Client: My target is the HTH-type transcriptional repressor KstR2 from Oceanospirillales: MSDTVAIRPPAAAIDEQSPRERLLMAAASLFRSKGYDRTTVRDIANEVGILSGSIFHHFRNKDEILRAVMADCVDTLLINMDKALASAQTPEQRLRAMIRCELESILGEQGNALTVLVFEWRALSEESKTSLLASRSQYEQLWHHELQLAEDAGLVKESIDPLILRRFLGGALYWTTHWYQSDGDYNIDQLTEQAMALVMK

My starting nanobody, numbered sequentially along its chain, is: QVQLAESGGGLVQPGGSLRLSCSASGGTSRIRVMGWYRQAPGKQRELVASILMLETKPTNYADSVKGRFTISRDNVEKRVYLEMNNLKPEDTAVYYCNASAGSDHYWGQGTQVTVSS

Here is the predicted structure of the unmutated complex.
Amino acid sequence: MSDTVAIRPPAAAIDEQSPRERLLMAAASLFRSKGYDRTTVRDIANEVGILSGSIFHHFRNKDEILRAVMADCVDTLLINMDKALASAQTPEQRLRAMIRCELESILGEQGNALTVLVFEWRALSEESKTSLLASRSQYEQLWHHELQLAEDAGLVKESIDPLILRRFLGGALYWTTHWYQSDGDYNIDQLTEQAMALVMK
Amino acid sequence: QVQLAESGGGLVQPGGSLRLSCSASGGTSRIRVMGWYRQAPGKQRELVASILMLETKPTNYADSVKGRFTISRDNVEKRVYLEMNNLKPEDTAVYYCNASAGSDHYWGQGTQVTVSS
């Protein structure tokens, strides 16, 4: 399914990160580029320059690594969305803030992890899915809540199921990783306005 | 390390009500989401309700409990409640509190809810 190019983290962020953080960033990058099934614990260890056995001081197996990548991503997304929504008043302002926030996440340091969260969910064990379900559902509930408010305010087409709208929008925002260039014709704010134009009636 | 303690389970007749409580202690400042799962005999554990422990407060419910169950919170004390009304025999299960704190997830020991005449 996913064959997109993984986003490489900034060098400064790598130097300041804990060993655990470096491991999770490498794992997210490999899961995105090779897929979960084809990525081994050894691949991850090699990417960060440690022995494979050292990974097991942090994680029991590959499923726990995948879960941690996703859990950390959801935690960061929830914090960032909460901040973005706190500064926005109207349903239109809140929808704009959420789109901008998700685009920044997709195109920034969380891009690999977010891609993994969206496209590798089925690879999690049932135990790991269960443990993440509440937090992942809350992130999606933020979207559903705000899209429903936007619909109630007459901002989006009533003929589109908000669940489906969210999924189309998520896919469209994700696809920017394939063509967006930060030094191109559009900055994130301008891209956000284009996405708003697509979603609003 | 977060520790979760549930209370409020018990035996109740169909149509009755119960209120579950879950309190979190230890490293609680990192808690983002709290919620309730349940597991009936022979079934998988399922999400019942969750609530965001941040400024924005959306709640989430399983379809089978909407309109009958209400989740609420005390964000200062990191405590959540589940008000269960109009209980049915299919609500019989062990109810587990869950918390998400950073990349970590925590479970309580569970409290039994039995709906039987």
């Amino acid at each position: 399914m996913s064959d997109t190019v993984a986003i490489r983290p900034p060098a400064a962020a790598i130097d300041e990160q804990s060993p655990r953080e470096r491991l999770l960033m490498a794992a997210a990058s490999l899961f995105r580029s090779k897929g979960y099934d084809r990525t081994t614990v050894r691949d991850i260890a090699n990417e960060v320059g440690i022995l494979s056995g050292s990974i097991f001081h942090h994680f029991r197996n590959k499923d726990e690594i995948l879960r941690a990548v996703m859990a950390d991503c959801v935690d960061t997304l929830l914090i960032n969305m909460d901040k973005a929504l706190a500064s926005a008043q109207t349903p239109e302002q809140r929808l704009r803030a959420m789109i901008r926030c998700e685009l920044e996440s997709i195109l920034g340091e969380q891009g690999n992890a977010l891609t993994v969260l969206v496209f590798e969910w089925r690879a999690l064990s049932e135990e790991s899915k269960t443990s993440l379900l509440a937090s992942r559902s809350q992130y999606e509930q933020l979207w559903h809540h705000e899209l429903q408010l936007a619909e109630d305010a007459g901002l989006v087409k009533e003929s589109i199921d908000p669940l489906i709208l969210r999924r189309f929008l998520g896919g469209a925002l994700y696809w920017t990783t394939h063509w967006y260039q930060s030094d191109g014709d559009y900055n994130i704010d301008q891209l956000t306005e284009q996405a708003m134009a697509l979603v609003m009636k | 390390q977060v520790q979760l303690a549930e209370s409020g389970g018990g035996l109740v007749q169909p149509g009755g009500s119960l209120r579950l409580s879950c309190s979190a202690s230890g490293g609680t400042s990192r808690i983002r989401v709290m919620g309730w799962y349940r597991q009936a005999p022979g079934k998988q554990r399922e999400l019942v309700a969750s609530i965001l422990m941040l400024e924005t407060k959306p709640t989430n419910y399983a379809d089978s409990v909407k309109g009958r169950f209400t989740i609420s919170r005390d964000n200062v004390e990191k405590r959540v409640y589940l008000e269960m009304n109009n209980l049915k025999p299919e609500d019989t299960a062990v109810y587990y509190c869950n918390a998400s704190a950073g990349s970590d997830h925590y479970w309580g020991q569970g409290t039994q809810v039995t709906v039987s005449s």

Consultant: All structures and binding effects here are computed, not measured, and may be mistaken.

Client: In the nanobody's CDR2, Leu52 packs against target Leu78, Gln138 and Leu142, Glu55 and Thr56 hydrogen-bond to target Asp82, and Thr56 also meets target Leu85. CDR3's Ser100 grazes target Ser135. Is this binder improved by Leu52 to Asp, Glu55 to Ile, Thr56 to Ser and Ser100 to Thr together?

Consultant: It appears not; predicted binding worsens greatly, with no reliable pose. Burying a charge among leucines may be costly, but no replacement can be singled out.

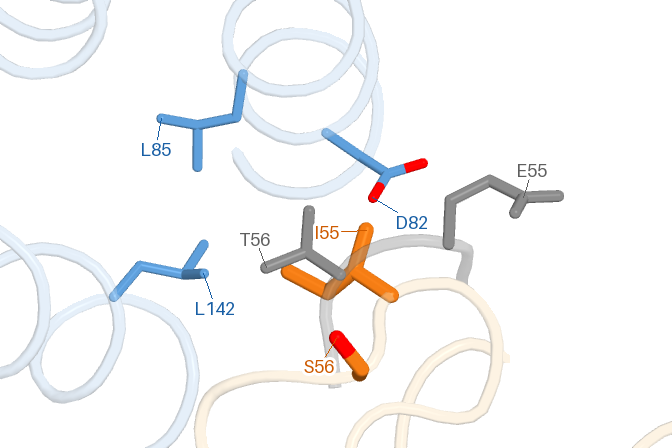
Thr56 to Ser and Glu55 to Ile, overlaid on the earlier pose near target Asp82, Leu85 and Leu142, with old side chains gray, new ones orange and target residues blue. Here and below, any dashes link polar atoms that lie close in one sampled model; the discussion ignores those that don't recur across predictions.

Client: CDR3's Gly102 brushes target Ala71 and Asp75. How should Gly102 to Tyr rank against the running best?

Consultant: Far below it, in the predictions. No convincing pose emerges, perhaps because the ring lacks room or the loop needs glycine's flexibility.

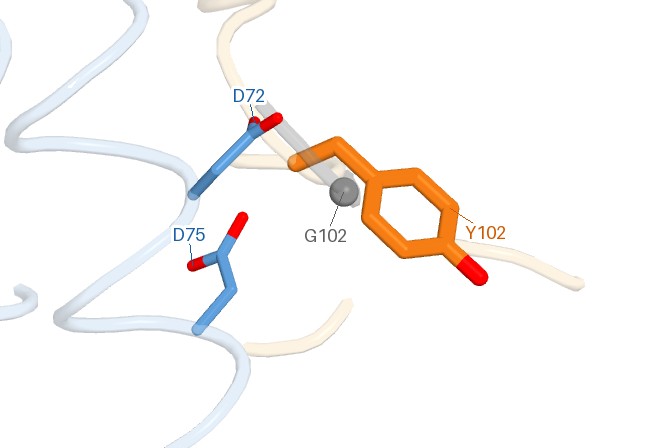
Gly102 to Tyr beside target Asp72 and Asp75.

Client: In CDR2, Ser50 and Pro58's backbone hydrogen-bond to target Gln138, which Ile51 skims. Ser50 also touches target Ala134, Pro58 target Gln141 and Leu142, and Leu54 target Leu78 and Asp82. Does combining Ser50 to Leu, Ile51 to Ser, Leu54 to Ile and Pro58 to Glu improve or worsen binding?

Consultant: It worsens predicted binding sharply, leaving the pose uncertain. Losing Ser50's hydroxyl could matter, though any of these replacements might contribute.

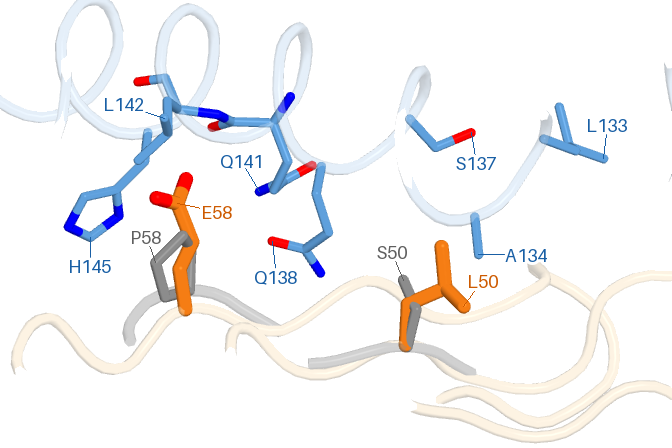
Pro58 to Glu and Ser50 to Leu, overlaid on the earlier pose near target Ala134, Gln138 and Leu142.

Client: CDR2's Thr59 hardly reaches target Gln138 and Gln141. What happens to binding with Thr59 to Ser?

Consultant: It likely goes up, and this mutant becomes the running best. Serine makes the same faint contacts, so they don't explain the predicted gain.

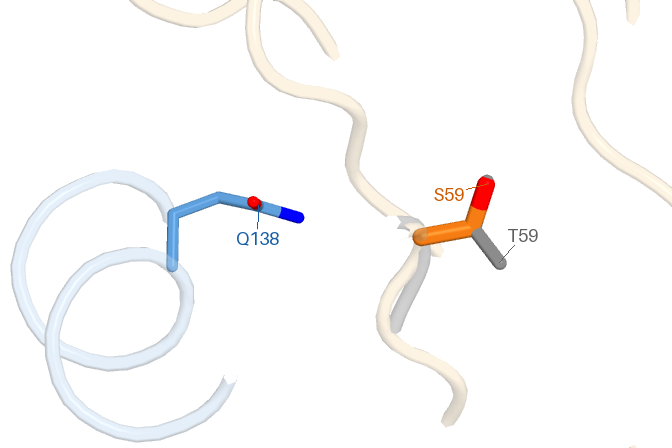
Thr59 to Ser near target Gln138.

Client: Ser100 only grazes target Ser135. Is Ser100 to Ala something I'd regret ordering?

Consultant: Not really; predicted binding is about unchanged, so the running best stays. Alanine grazes the same residue, while binder Ser103 gains contacts with target Ala71 and Asp72. The hydroxyl at 100 seems dispensable.

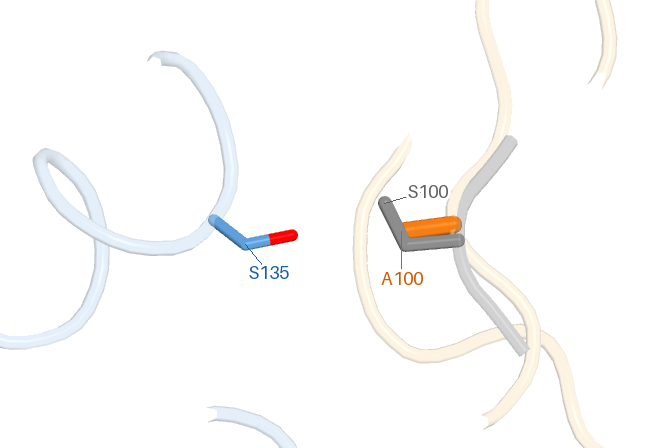
Ser100 to Ala near target Ser135.

Client: At that same lightly touching position, does Ser100 to Tyr improve binding?

Consultant: No, predicted binding is much worse. Yet tyrosine hydrogen-bonds to the backbone of target Ser131 and Leu132 and packs against both, plus Ala134 and Ser135. Binder Ser103 gains contacts too. Added contacts need not help: accommodating the ring may strain the loop.

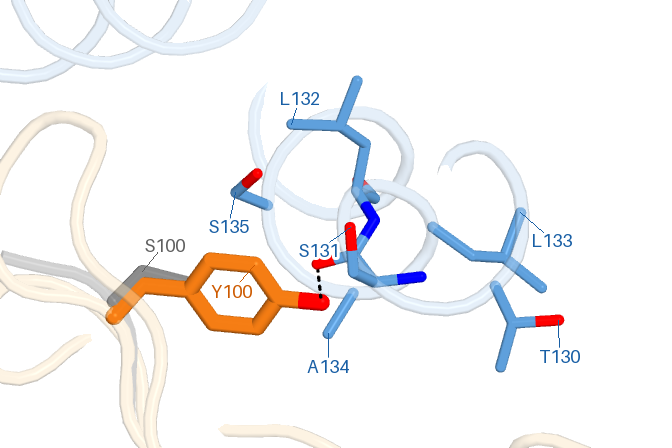
Ser100 to Tyr against target residues Thr130 through Ser135.

Client: Ile51 skims target Gln138, and Leu54 meets target Leu78 and Asp82. Gly102's backbone now hydrogen-bonds to target Asp75, while CDR3's Ser103 bonds to target Arg20 and touches Ala68 and Asp72. Is the binder improved by Ile51 to His, Leu54 to Asn, Gly102 to His and Ser103 to Lys together?

Consultant: It appears not; predicted binding falls steeply, without a dependable pose. Crowding in CDR3 is plausible, but the CDR2 replacements could also be responsible.

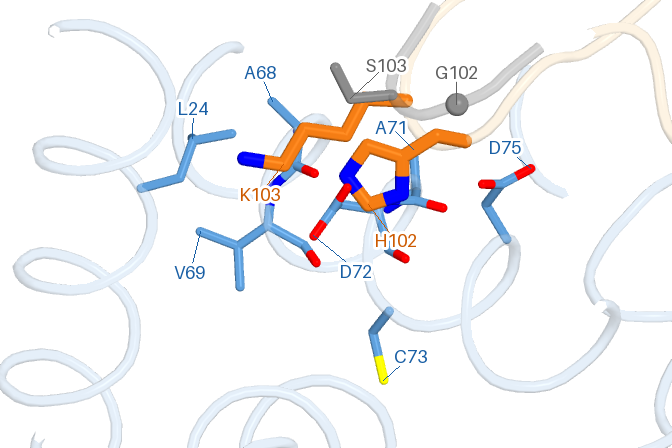
Ser103 to Lys and Gly102 to His, overlaid on the earlier pose near target Ala68, Asp72 and Asp75.

Client: Given Ser103's contacts with target Arg20, Ala68 and Asp72, how should Ser103 to Arg alone rank?

Consultant: Far below the running best in the predictions, with no trustworthy pose. Despite the nearby aspartate, a long cationic side chain may crowd the helix and repel target Arg20.

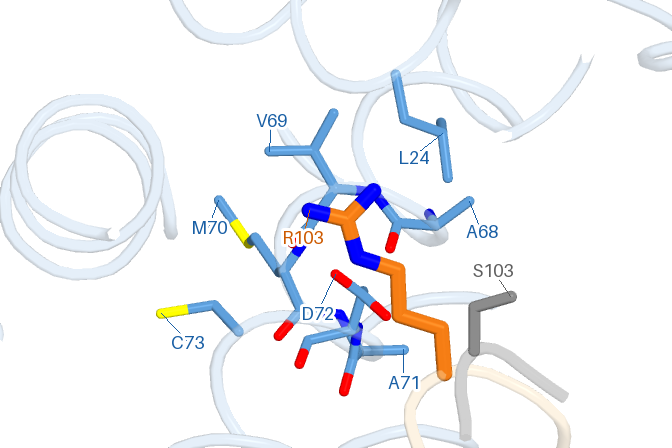
Ser103 to Arg, overlaid on the earlier pose near target Leu24, Ala68 and Asp72.

Client: Back at Ser100, just touching target Ser135, can you tell me whether Ser100 to Val improves or worsens binding?

Consultant: It worsens it greatly in the predictions, and no clear pose forms. With alanine tolerated and tyrosine disfavored, I infer that even valine's branching takes too much room.

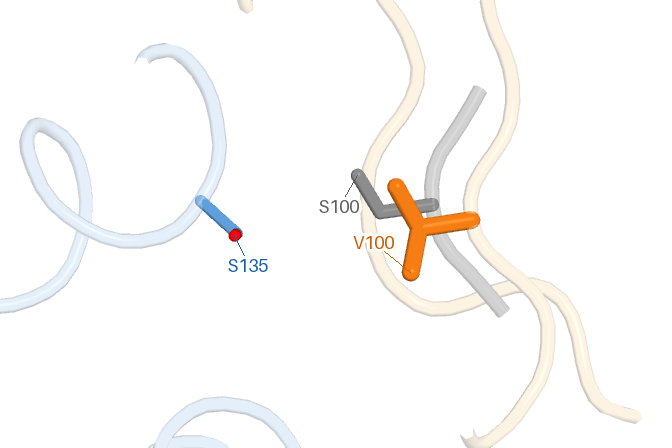
Ser100 to Val near target Ser135.

Client: CDR3's His105 rests against target Arg67 and Ser131. What happens with His105 to Lys?

Consultant: Predicted binding drops a long way. Only the Ser131 contact survives. Lysine lacks the flat packing surface, and its charge may be unwelcome beside Arg67.

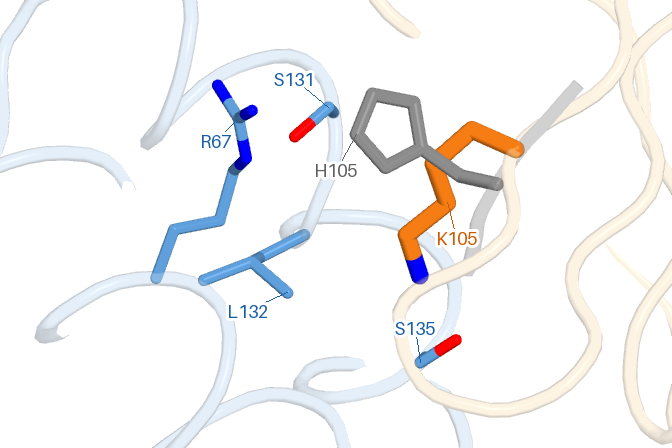
His105 to Lys near target Arg67, Ser131 and Leu132.

Client: Leu54 lies against target Leu78 and Asp82. Would I regret ordering Leu54 to Lys?

Consultant: Probably; predicted binding gets worse. Lysine finds no stable partner, and binder residues 55 and 56 lose their backbone bonds to target Asp82, despite some new packing elsewhere. Leucine's hydrophobic contact may hold this loop in place.

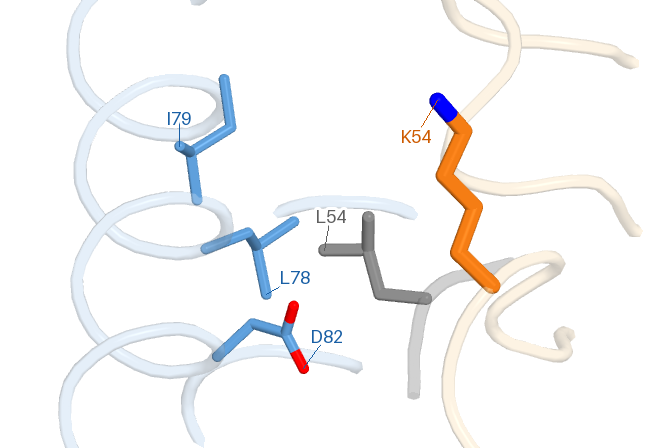
Leu54 to Lys near target Leu78, Ile79 and Asp82.

Client: Ser50 hydrogen-bonds to target Gln138 through both backbone and side chain. Does Ser50 to Thr improve binding?

Consultant: No, it is predicted to be far worse. Both bonds persist and threonine packs against target Ala134, so the contacts offer no clear explanation. The extra methyl may fit poorly.

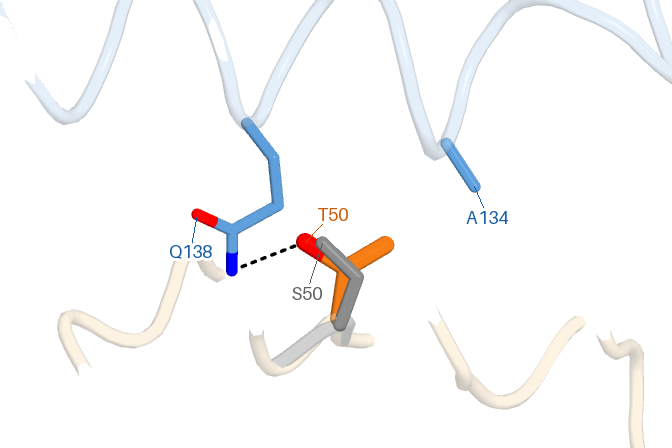
Ser50 to Thr beside target Ala134 and Gln138.

Client: Pro58 makes a backbone bond to target Gln138 and packs against target Gln141, Leu142 and His145. Is the binder improved by Pro58 to Asn?

Consultant: It appears so, with a large predicted gain, making this the running best. Asparagine keeps the backbone bond and Leu142 contact and adds a side-chain bond to Gln138; binder Ser103 also bonds to target Asp72. The added bonds or a less constrained backbone could be responsible.

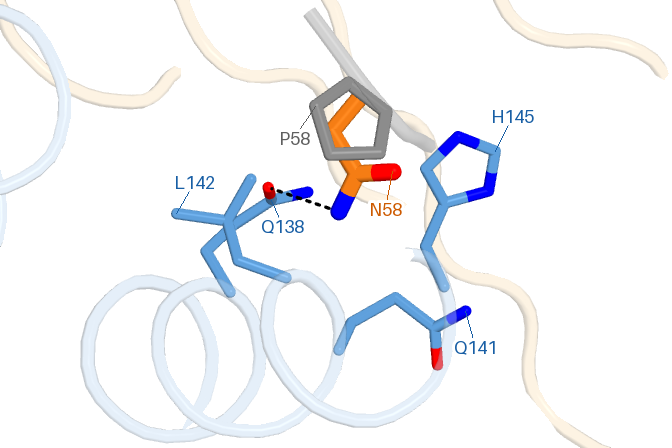
Pro58 to Asn near target Gln138, Gln141, Leu142 and His145.

Client: With Asn58 bonding to target Gln138 and touching Leu142, how should Asn58 to Val rank?

Consultant: About level in the predictions, so Asn58 stays. Valine loses the side-chain bond and makes the contacts proline did. That suggests the earlier gain owes more to removing proline than to asparagine's amide.

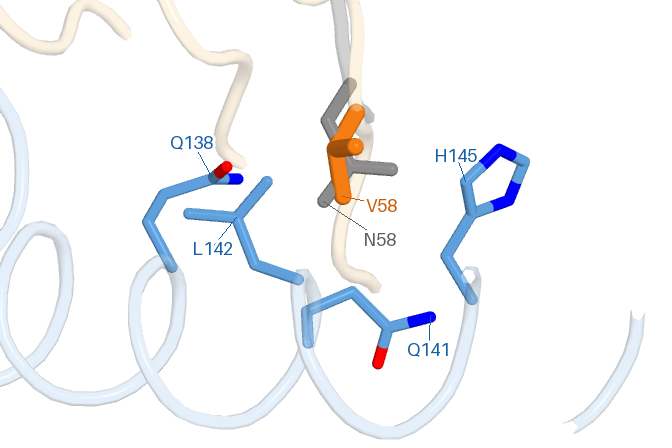
Asn58 to Val near target Gln138, Gln141, Leu142 and His145.

Client: CDR1's Arg32 forms a salt bridge with target Asp75 and touches Ile79. Glu55 and Thr56 hydrogen-bond to target Asp82, and Ser59 grazes target Gln138 and Gln141. Does combining Arg32 to Asn, Glu55 to Lys, Thr56 to Leu and Ser59 to Thr improve or worsen binding?

Consultant: It improves predicted binding, and all four carry forward. Asn32 hydrogen-bonds to target Asp75. Lys55 and Leu56 keep their backbone bonds to target Asp82 and pack against it, with Leu56 also reaching target Leu85 and Leu142. Thr59 remains marginal. Binder Asp104 gains a salt bridge with target Arg20, while Asn58 loses its side-chain bond. Better hydrophobic packing and one less negative charge near Asp82 may help, but the contributions can't be separated.

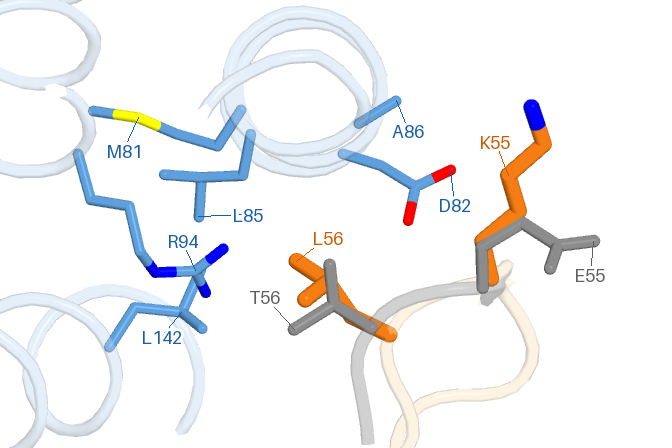
Thr56 to Leu and Glu55 to Lys near target Asp82, Leu85 and Leu142.

Client: Which design is best overall?

Consultant: That last mutant, predicted to bind far better than the start, with a confidently modelled interface: QVQLAESGGGLVQPGGSLRLSCSASGGTSRINVMGWYRQAPGKQRELVASILMLKLKNTNYADSVKGRFTISRDNVEKRVYLEMNNLKPEDTAVYYCNASAGSDHYWGQGTQVTVSS

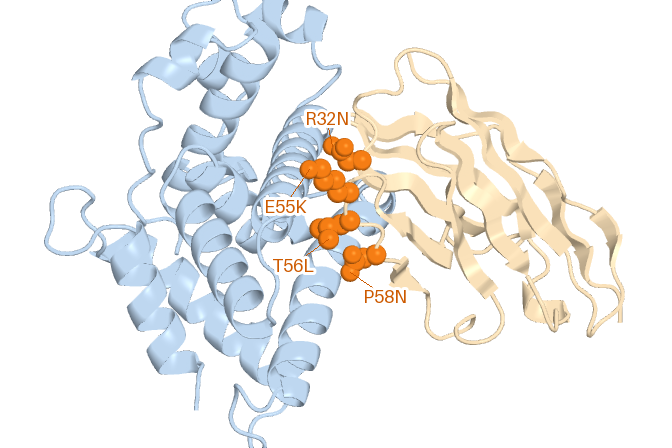
The final complex, with the target pale blue, the binder pale orange and side chains differing from the start as orange spheres.

Client: What does this target want from a binder?

Consultant: The predictions favor hydrophobic CDR2 side chains, here leucines at 52, 54 and 56, over target Leu78, Leu85 and Leu142. Backbone bonds join binder 55 and 56 to target Asp82, and 58 to target Gln138, which Ser50 also holds. Either asparagine or valine suits 58.

In CDR3, they favor serine or alanine at 100, glycine at 102, serine at 103 and histidine at 105. Polar pairs link binder Asn32 to target Asp75 and binder Asp104 to target Arg20. Framework Tyr37, Arg45, Leu47 and Trp107, unchanged throughout, cover the target helix from Thr130 to Ala134.

They argue against extra bulk at 50, 100, 102 and 103, lysine at 54 or 105, and proline at 58.